The target is an Sm domain-containing protein from Debaryomycetaceae.

Target sequence: MTGLSPESLISAQMHVTITDCRNFDGILTAIDPFGNLLLSETYEISKDKFDDSKVHQRKIGLVSIPRSTIKSIKVDKRTHERIFKS

Starting nanobody, numbered sequentially along the chain: QVQLVESGGSLVQPGGSLRLSCAASGRTSSILTVGWFRQAPGKEREFVAAIVLIFDITNYADSAKGRFTLSRDNTKNTVYLQMNSLKPDDTAVYYCAASDILDDDLGPDDYDYWGQGTQVTVSS

Structure prediction before any mutation:
């Protein structure tokens, strides 16, 4: 359906959810030959247990996310517009 | 412009299987997410399943998990919904939809293109 490849998303800000439901927000820096994602400037995002309006961020830095653990990927709408608009 | 055409809907017995097709034409290079929705008479349109094409990430509604499987054929610009173990509750018009948003959990308002629908009827 699309001619776009995953490499076209290098430098995009991504929100990635993995199978244990942890959430990561970081910059897609590389994709290895097995489809694993390398994110930089990455934070683990969680909600405060007692106040749902608060979020906690833990800086992880550089992280490799195995393709097999990825449950969901979302790309920020502003980044999407920059990448796919001509 | 993108046009979507669903096919494969028919009358089947409970426990039966169907494969629905969603064929896309036009400017298909902009499509990042394809979703399936269904609507039974007197009910609101209900999410069934979606696929994020770049990463082949799938998301299924609870009612579909374990019974329905998404797949695609890039050479034909087609997404398939394989429906197994069909139940009378699955009776509905099934619609495919396409979006240029990369997100496996979109609501119907985030899909810009819709097919005309294909009827699936599971006899009681």
């Amino acid at each position: 359906m699309t001619g776009l490849s995953p490499e076209s998303l290098i430098s995009a800000q991504m929100h990635v959810t993995i199978t244990d439901c942890r959430n990561f927000d970081g910059i897609l820096t590389a994709i290895d030959p097995f489809g694993n994602l390398l994110l930089s400037e990455t934070y683990e995002i969680s909600k405060d247990k007692f106040d749902d309006s608060k979020v906690h961020q833990r800086k992880i830095g550089l992280v490799s996310i195995p393709r097999s653990t990825i449950k969901s990927i979302k790309v920020d709408k502003r980044t999407h517009e920059r990448i796919f608009k001509s | 412009q993108v046009q979507l055409v669903e096919s494969g809907g028919s009358l089947v017995q409970p426990g039966g299987s169907l494969r629905l097709s969603c064929a896309a034409s036009g400017r298909t290079s902009s499509i990042l997410t394809v979703g399936w929705f269904r609507q039974a008479p007197g009910k609101e349109r209900e999410f069934v399943a979606a696929i994020v094409l770049i990463f082949d990430i799938t998301n299924y509604a609870d009612s579909a998990k374990g019974r329905f499987t998404l797949s695609r054929d890039n050479t034909k610009n087609t997404v398939y919904l394989q429906m197994n173990s069909l139940k009378p509750d699955d009776t509905a018009v099934y619609y495919c939809a396409a979006s240029d948003i990369l997100d496996d959990d979109l609501g119907p308002d985030d899909y810009d293109y819709w097919g005309q629908g294909t009827q699936v009827t599971v006899s009681s």

All structures and binding outcomes here are computed predictions, and none is measured in an assay.

The binder's Phe55, in CDR2, lies against the target's Pro6, Leu9, Met14 and Ile73, and its backbone hydrogen-bonds to Arg67. With F55V, would you expect a stronger or weaker binder? Weaker, by prediction. No reliable pose emerges, but valine may be too short for this hydrophobic patch. The starting design remains the baseline.

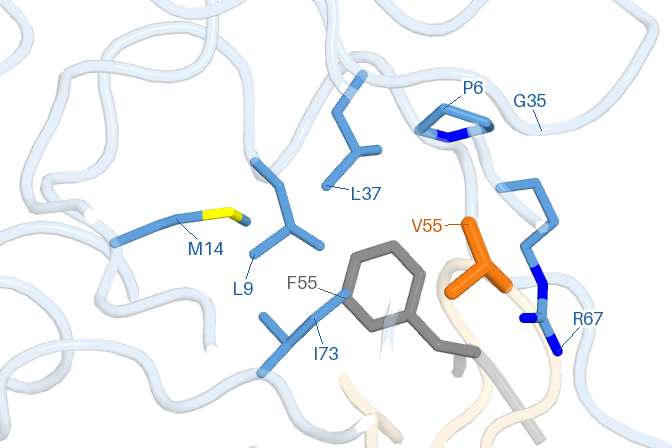
F55V near the target's Pro6, Leu9, Met14 and Ile73, with the old side chain gray, the new one orange and target residues blue. Only one of the repeated predictions is pictured each time, with dashes for its possible hydrogen bonds; only those that persist from model to model count as bonds in the text.

In CDR3, Leu102 touches the target's Leu9, Ile73 and Val75, pairing backbones with Val75. Is L102W predicted to strengthen or weaken binding? To weaken it. The complex becomes uncertain, so contacts cannot say why; perhaps the large ring fits poorly in this particular baseline.

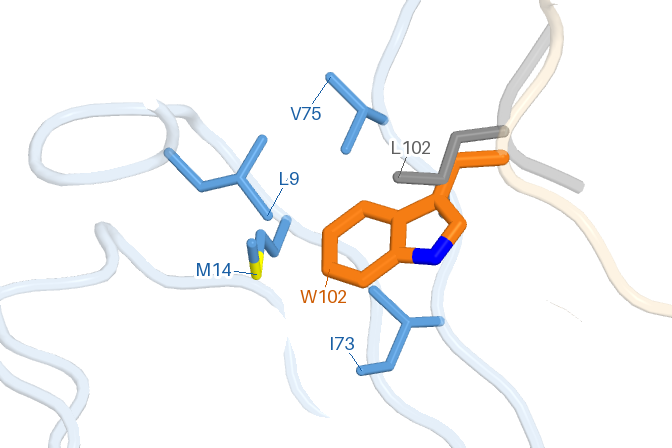
L102W beside the target's Leu9, Met14, Ile73 and Val75.

Asp103 and Asp104 of CDR3 both form salt bridges with the target's Lys74, and Asp104 hydrogen-bonds to Ser72. Is D103Y with D104Q bad news for binding? Yes, predicted binding suffers, and the binder cannot be placed reliably. Losing both charges beside a lysine may matter, but so may the added bulk, and neither substitution is tested alone.

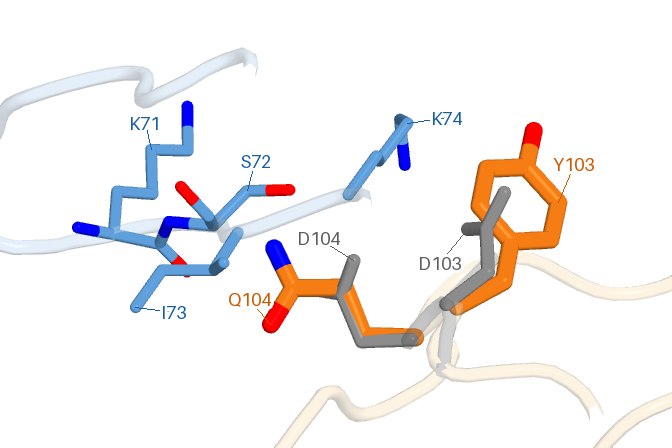
D103Y and D104Q overlaid on the earlier pose, near the target's Ser72 and Lys74.

Asp100, also in CDR3, hydrogen-bonds through its backbone to the target's His80. True or false: D100H would boost predicted affinity. True, it goes up. Histidine keeps the bond and rests against His80, while the binder's Asp110 gains a salt bridge with the target's Lys77. These additions plausibly explain the gain, and this design becomes the baseline.

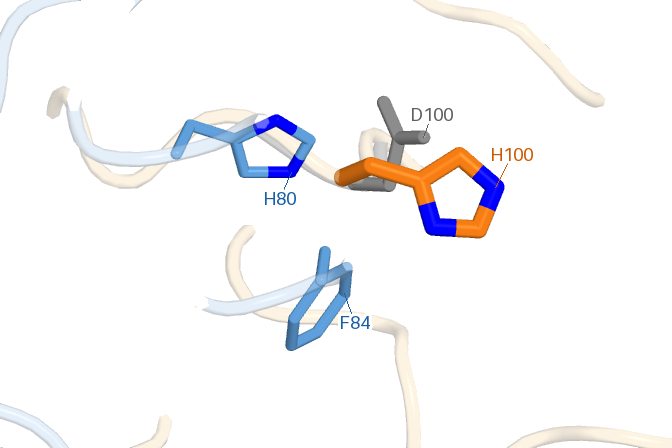
D100H with the target's His80 and Phe84.

The next design combines F55L, at the target's hydrophobic patch, with D104N, beside its Ser72 and Lys74. Does predicted binding rise? Yes, greatly. Leu55 touches Leu9 and keeps the backbone bond to Arg67. Asn104 pairs backbones with the target's Ile73 and makes a further hydrogen bond to that backbone, while the salt bridges from positions 103 and 104 disappear. Bonding along the target's strand may be worth more than those charges, though this design cannot divide the credit. Both substitutions enter the baseline.

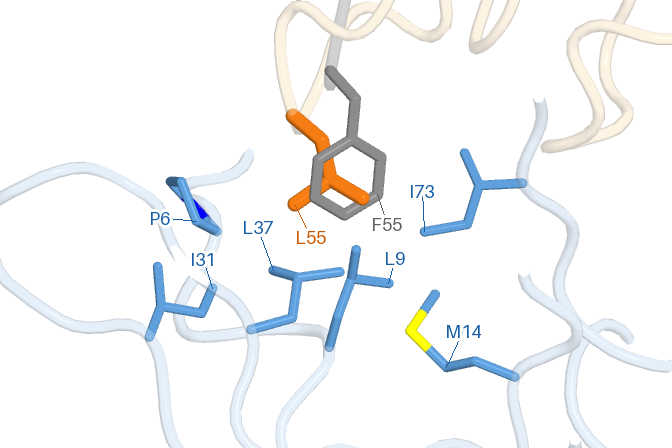
F55L among the target's Pro6, Leu9, Met14 and Ile73.

In CDR2, Leu53 contacts the target's Met1 and Thr2, and Ile57 meets its Ile70 and Ile73. Would L53M with I57S make a stronger or weaker binder? Much weaker, as modelled, with no trustworthy pose. Serine would offer two isoleucines little hydrophobic surface, but the more flexible methionine could also be responsible.

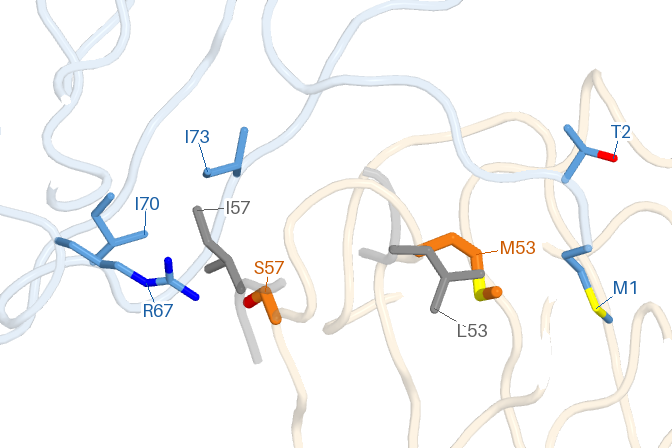
L53M and I57S with the target's Met1, Thr2, Ile70 and Ile73.

Thr28 in CDR1 hydrogen-bonds to the backbone of the target's Met1. Is T28V predicted to strengthen or weaken binding? Neither; it stays about the same. Valine, similar in shape but without the hydroxyl, leans against Met1 instead, apparently an even trade. The baseline keeps threonine.

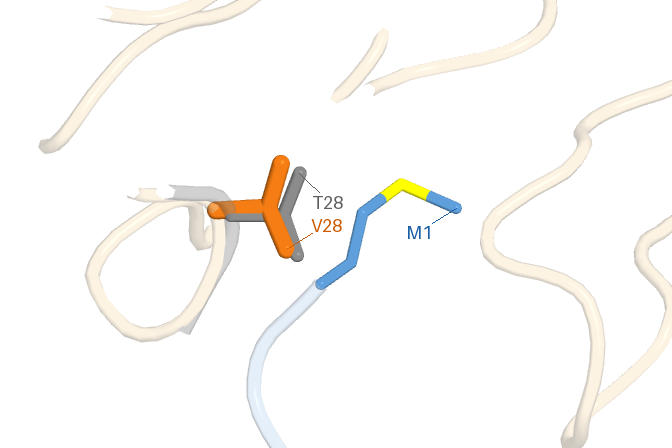
T28V next to the target's Met1.

Asp56 in CDR2 makes a backbone hydrogen bond to the target's Arg67. Is D56W bad news for binding? Yes, predicted binding drops sharply. That bond survives, but tryptophan adds no contact, and the binder loses links to the target's Thr2 and Lys71. A bulky, neutral ring probably suits the arginine's neighborhood less well than an acid does.

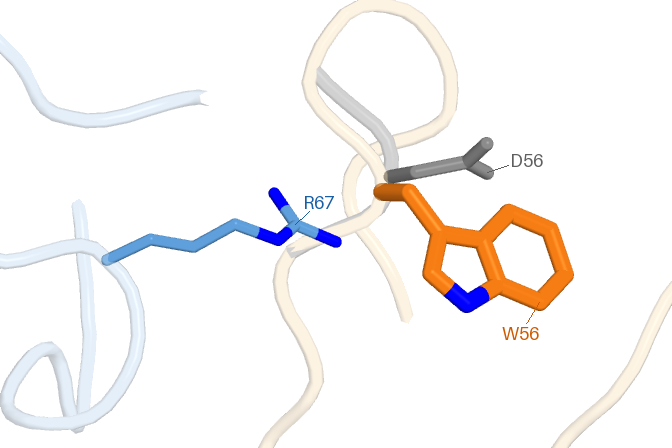
D56W next to the target's Arg67.

The binder's Leu55 sits against the target's Leu9 and bonds to Arg67. True or false: L55Y would boost predicted affinity. False; it falls steeply. Tyrosine reaches the target's Pro6, Gly35, Leu37, Arg67 and Ile70 and hydrogen-bonds to the Gly35 backbone, but the pose shifts and CDR1 loses hydrogen bonds to Met1 and Thr2. Accommodating the ring and its hydroxyl seems to cost more than the new contacts return.

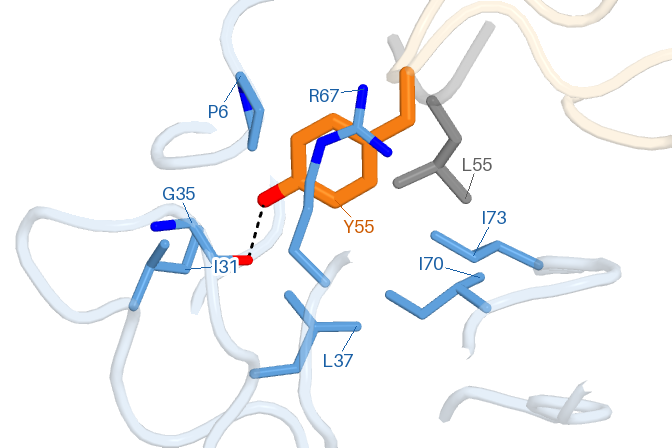
L55Y, with the two poses overlaid, near the target's Gly35, Leu37, Arg67 and Ile70.

Asp105 in CDR3 touches the target's Ser72. Does predicted binding rise after D105Y? No, it falls. Tyrosine still reaches only Ser72, and CDR1 again loses its hydrogen bonds to the target's first residues. This polar spot may have little use for a large, uncharged side chain.

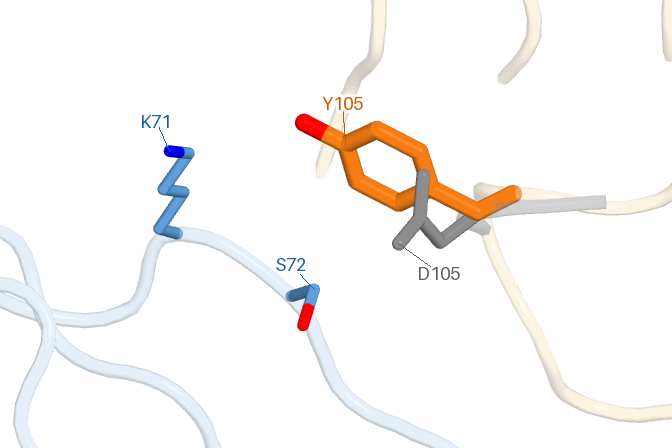
D105Y near the target's Lys71 and Ser72.

L55F swaps the leucine against the target's Leu9 for the original phenylalanine, now with Asn104 in place. Would you expect a stronger or weaker binder? Weaker, by prediction. The ring touches more of the target, including Pro6, Met14, Leu28 and Ile73, yet the binder loses contacts with Thr2, Lys71 and His80. This isolates a benefit of leucine, which perhaps lets the surrounding loops seat better.

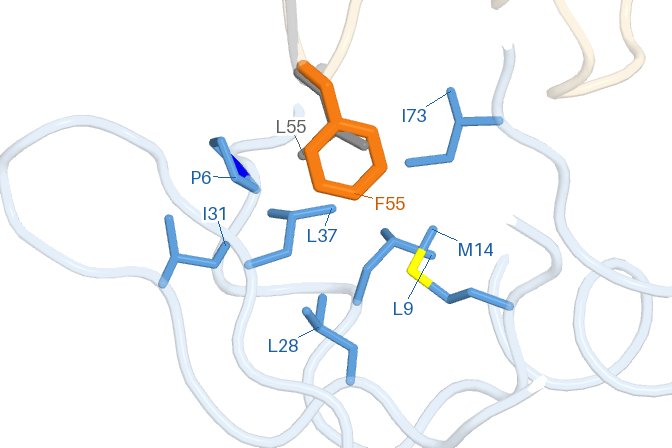
L55F among the target's Pro6, Leu9, Met14, Leu28 and Ile73.

D56E lengthens the binder's acid whose backbone bonds to the target's Arg67. Is it predicted to strengthen or weaken binding? Neither; the result is comparable. The bond persists, and new links to the target's Met1 and Thr2 come with a lost one to His80. Either acid appears acceptable, and aspartate stays.

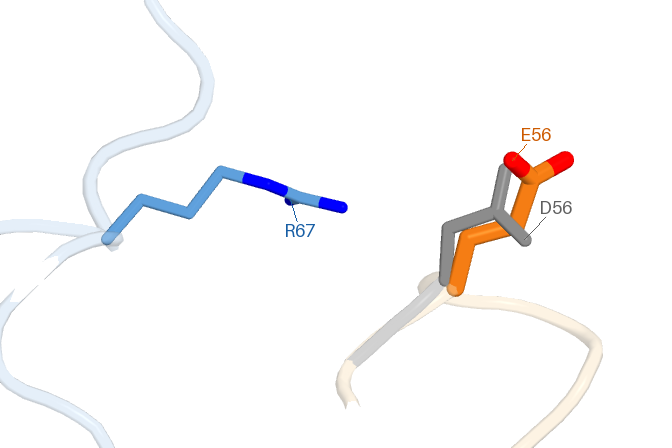
D56E beside the target's Arg67.

The binder's Leu102 now contacts the target's Leu9, Lys74, Val75 and Phe84, with backbone bonds to Val75 and His80, while Asn104 bonds to Ile73. Is L102Y with N104D bad news for binding? Yes, predicted binding suffers badly. In a different pose, Tyr102 pairs backbones with Ile73 and Asp104 with Lys71, each two residues from the previous partner. CDR3 seems to have slipped along the strand, and either substitution could be the cause.

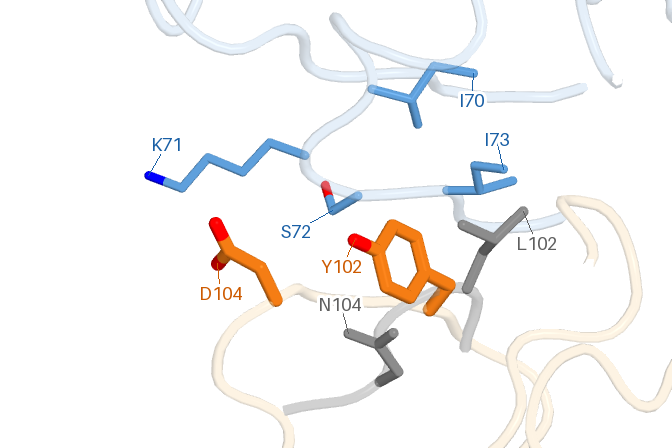
L102Y and N104D, with the two poses overlaid, along the target's Ile70 to Ile73.

L102W is tried again, on a baseline that now carries His100, Leu55 and Asn104, with Leu102 lying between the target's Leu9, Val75 and Phe84. True or false: it would boost predicted affinity. True, affinity goes up. Tryptophan keeps those neighbors and adds Met14 and Ile73, retaining the bond to His80 but not the one to Val75. It probably fills the hydrophobic site more fully, and the intervening substitutions evidently change how well it is received. Trp102 joins the baseline.

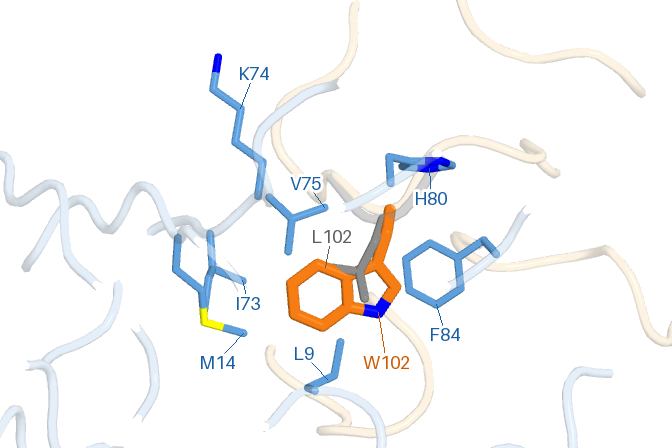
L102W among the target's Leu9, Met14, Ile73, Val75 and Phe84.

W102L shrinks the side chain spanning the target's Leu9, Met14 and Phe84, and D105L accompanies it, replacing the acid beside Ser72. Does predicted binding rise? No, it falls a long way. Leu102 regains backbone pairing with Val75 but loses Met14 and Lys74, and Leu105 still touches only Ser72. Giving up tryptophan is already predicted to cost something, and a greasy residue at polar Ser72 may deepen the loss.

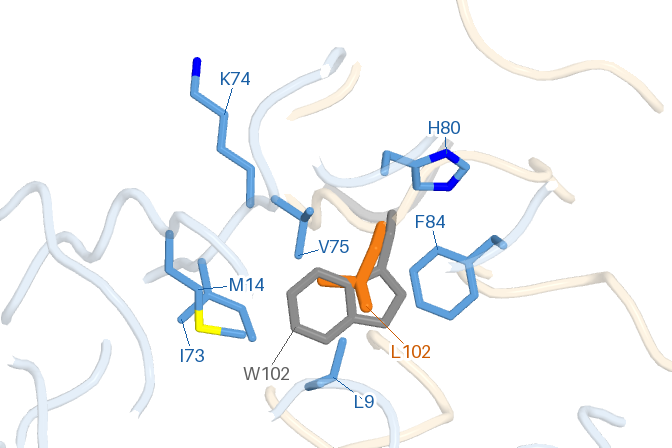
W102L with the target's Leu9, Met14, Ile73, Val75 and Phe84.

W102Y puts a different aromatic in the site where Trp102 meets the target's Leu9, Met14, Val75 and Phe84. Would you expect a stronger or weaker binder? Much weaker, as modelled. The pose changes, and tyrosine again lies along the target's Ile70 to Ile73. Tyrosine alone is thus enough to displace the loop, perhaps because its hydroxyl suits the hydrophobic site poorly.

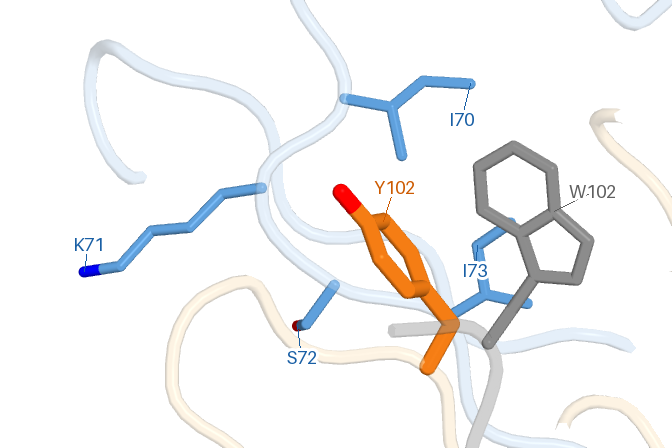
W102Y, with the two poses overlaid, along the target's Ile70 to Ile73.

The best design carries F55L, D100H, L102W and D104N. It is predicted to bind far better than the starting nanobody, with a confidently modelled interface.

Its sequence: QVQLVESGGSLVQPGGSLRLSCAASGRTSSILTVGWFRQAPGKEREFVAAIVLILDITNYADSAKGRFTLSRDNTKNTVYLQMNSLKPDDTAVYYCAASHIWDNDLGPDDYDYWGQGTQVTVSS

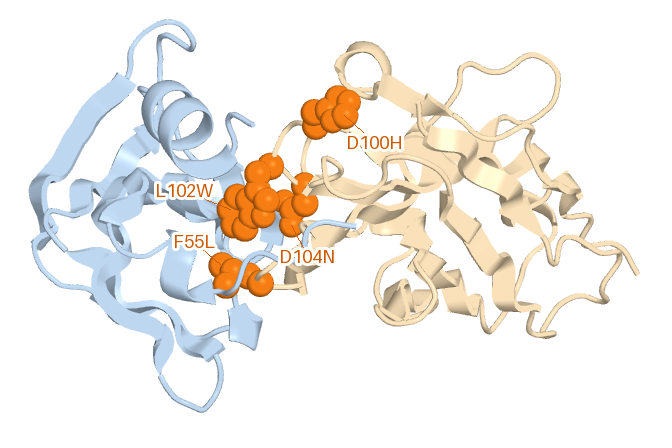
The final complex, with the target pale blue, the binder pale orange and the substituted side chains as orange spheres.

For this target, the predictions favor hydrophobic side chains around its Leu9, combined with backbone hydrogen bonds along its Ile73 strand. Binder position 55 does best with leucine, and position 102 with tryptophan once the other retained substitutions are present. Histidine at 100 suits the target's His80. Asparagine at 104 bonds to Ile73, though its contribution is never tested alone.

The modelled interface also uses the binder's Leu53, Ile54 and Ile57, and CDR1 contacts with the target's Met1 and Thr2. Position 56 accepts either acid, and position 28 threonine or valine. The predictions disfavor tyrosine at 55 or 102, valine at 55, tryptophan at 56, and large uncharged replacements for Asp105. Extra contacts at one residue tend not to help when they disturb the rest of the interface.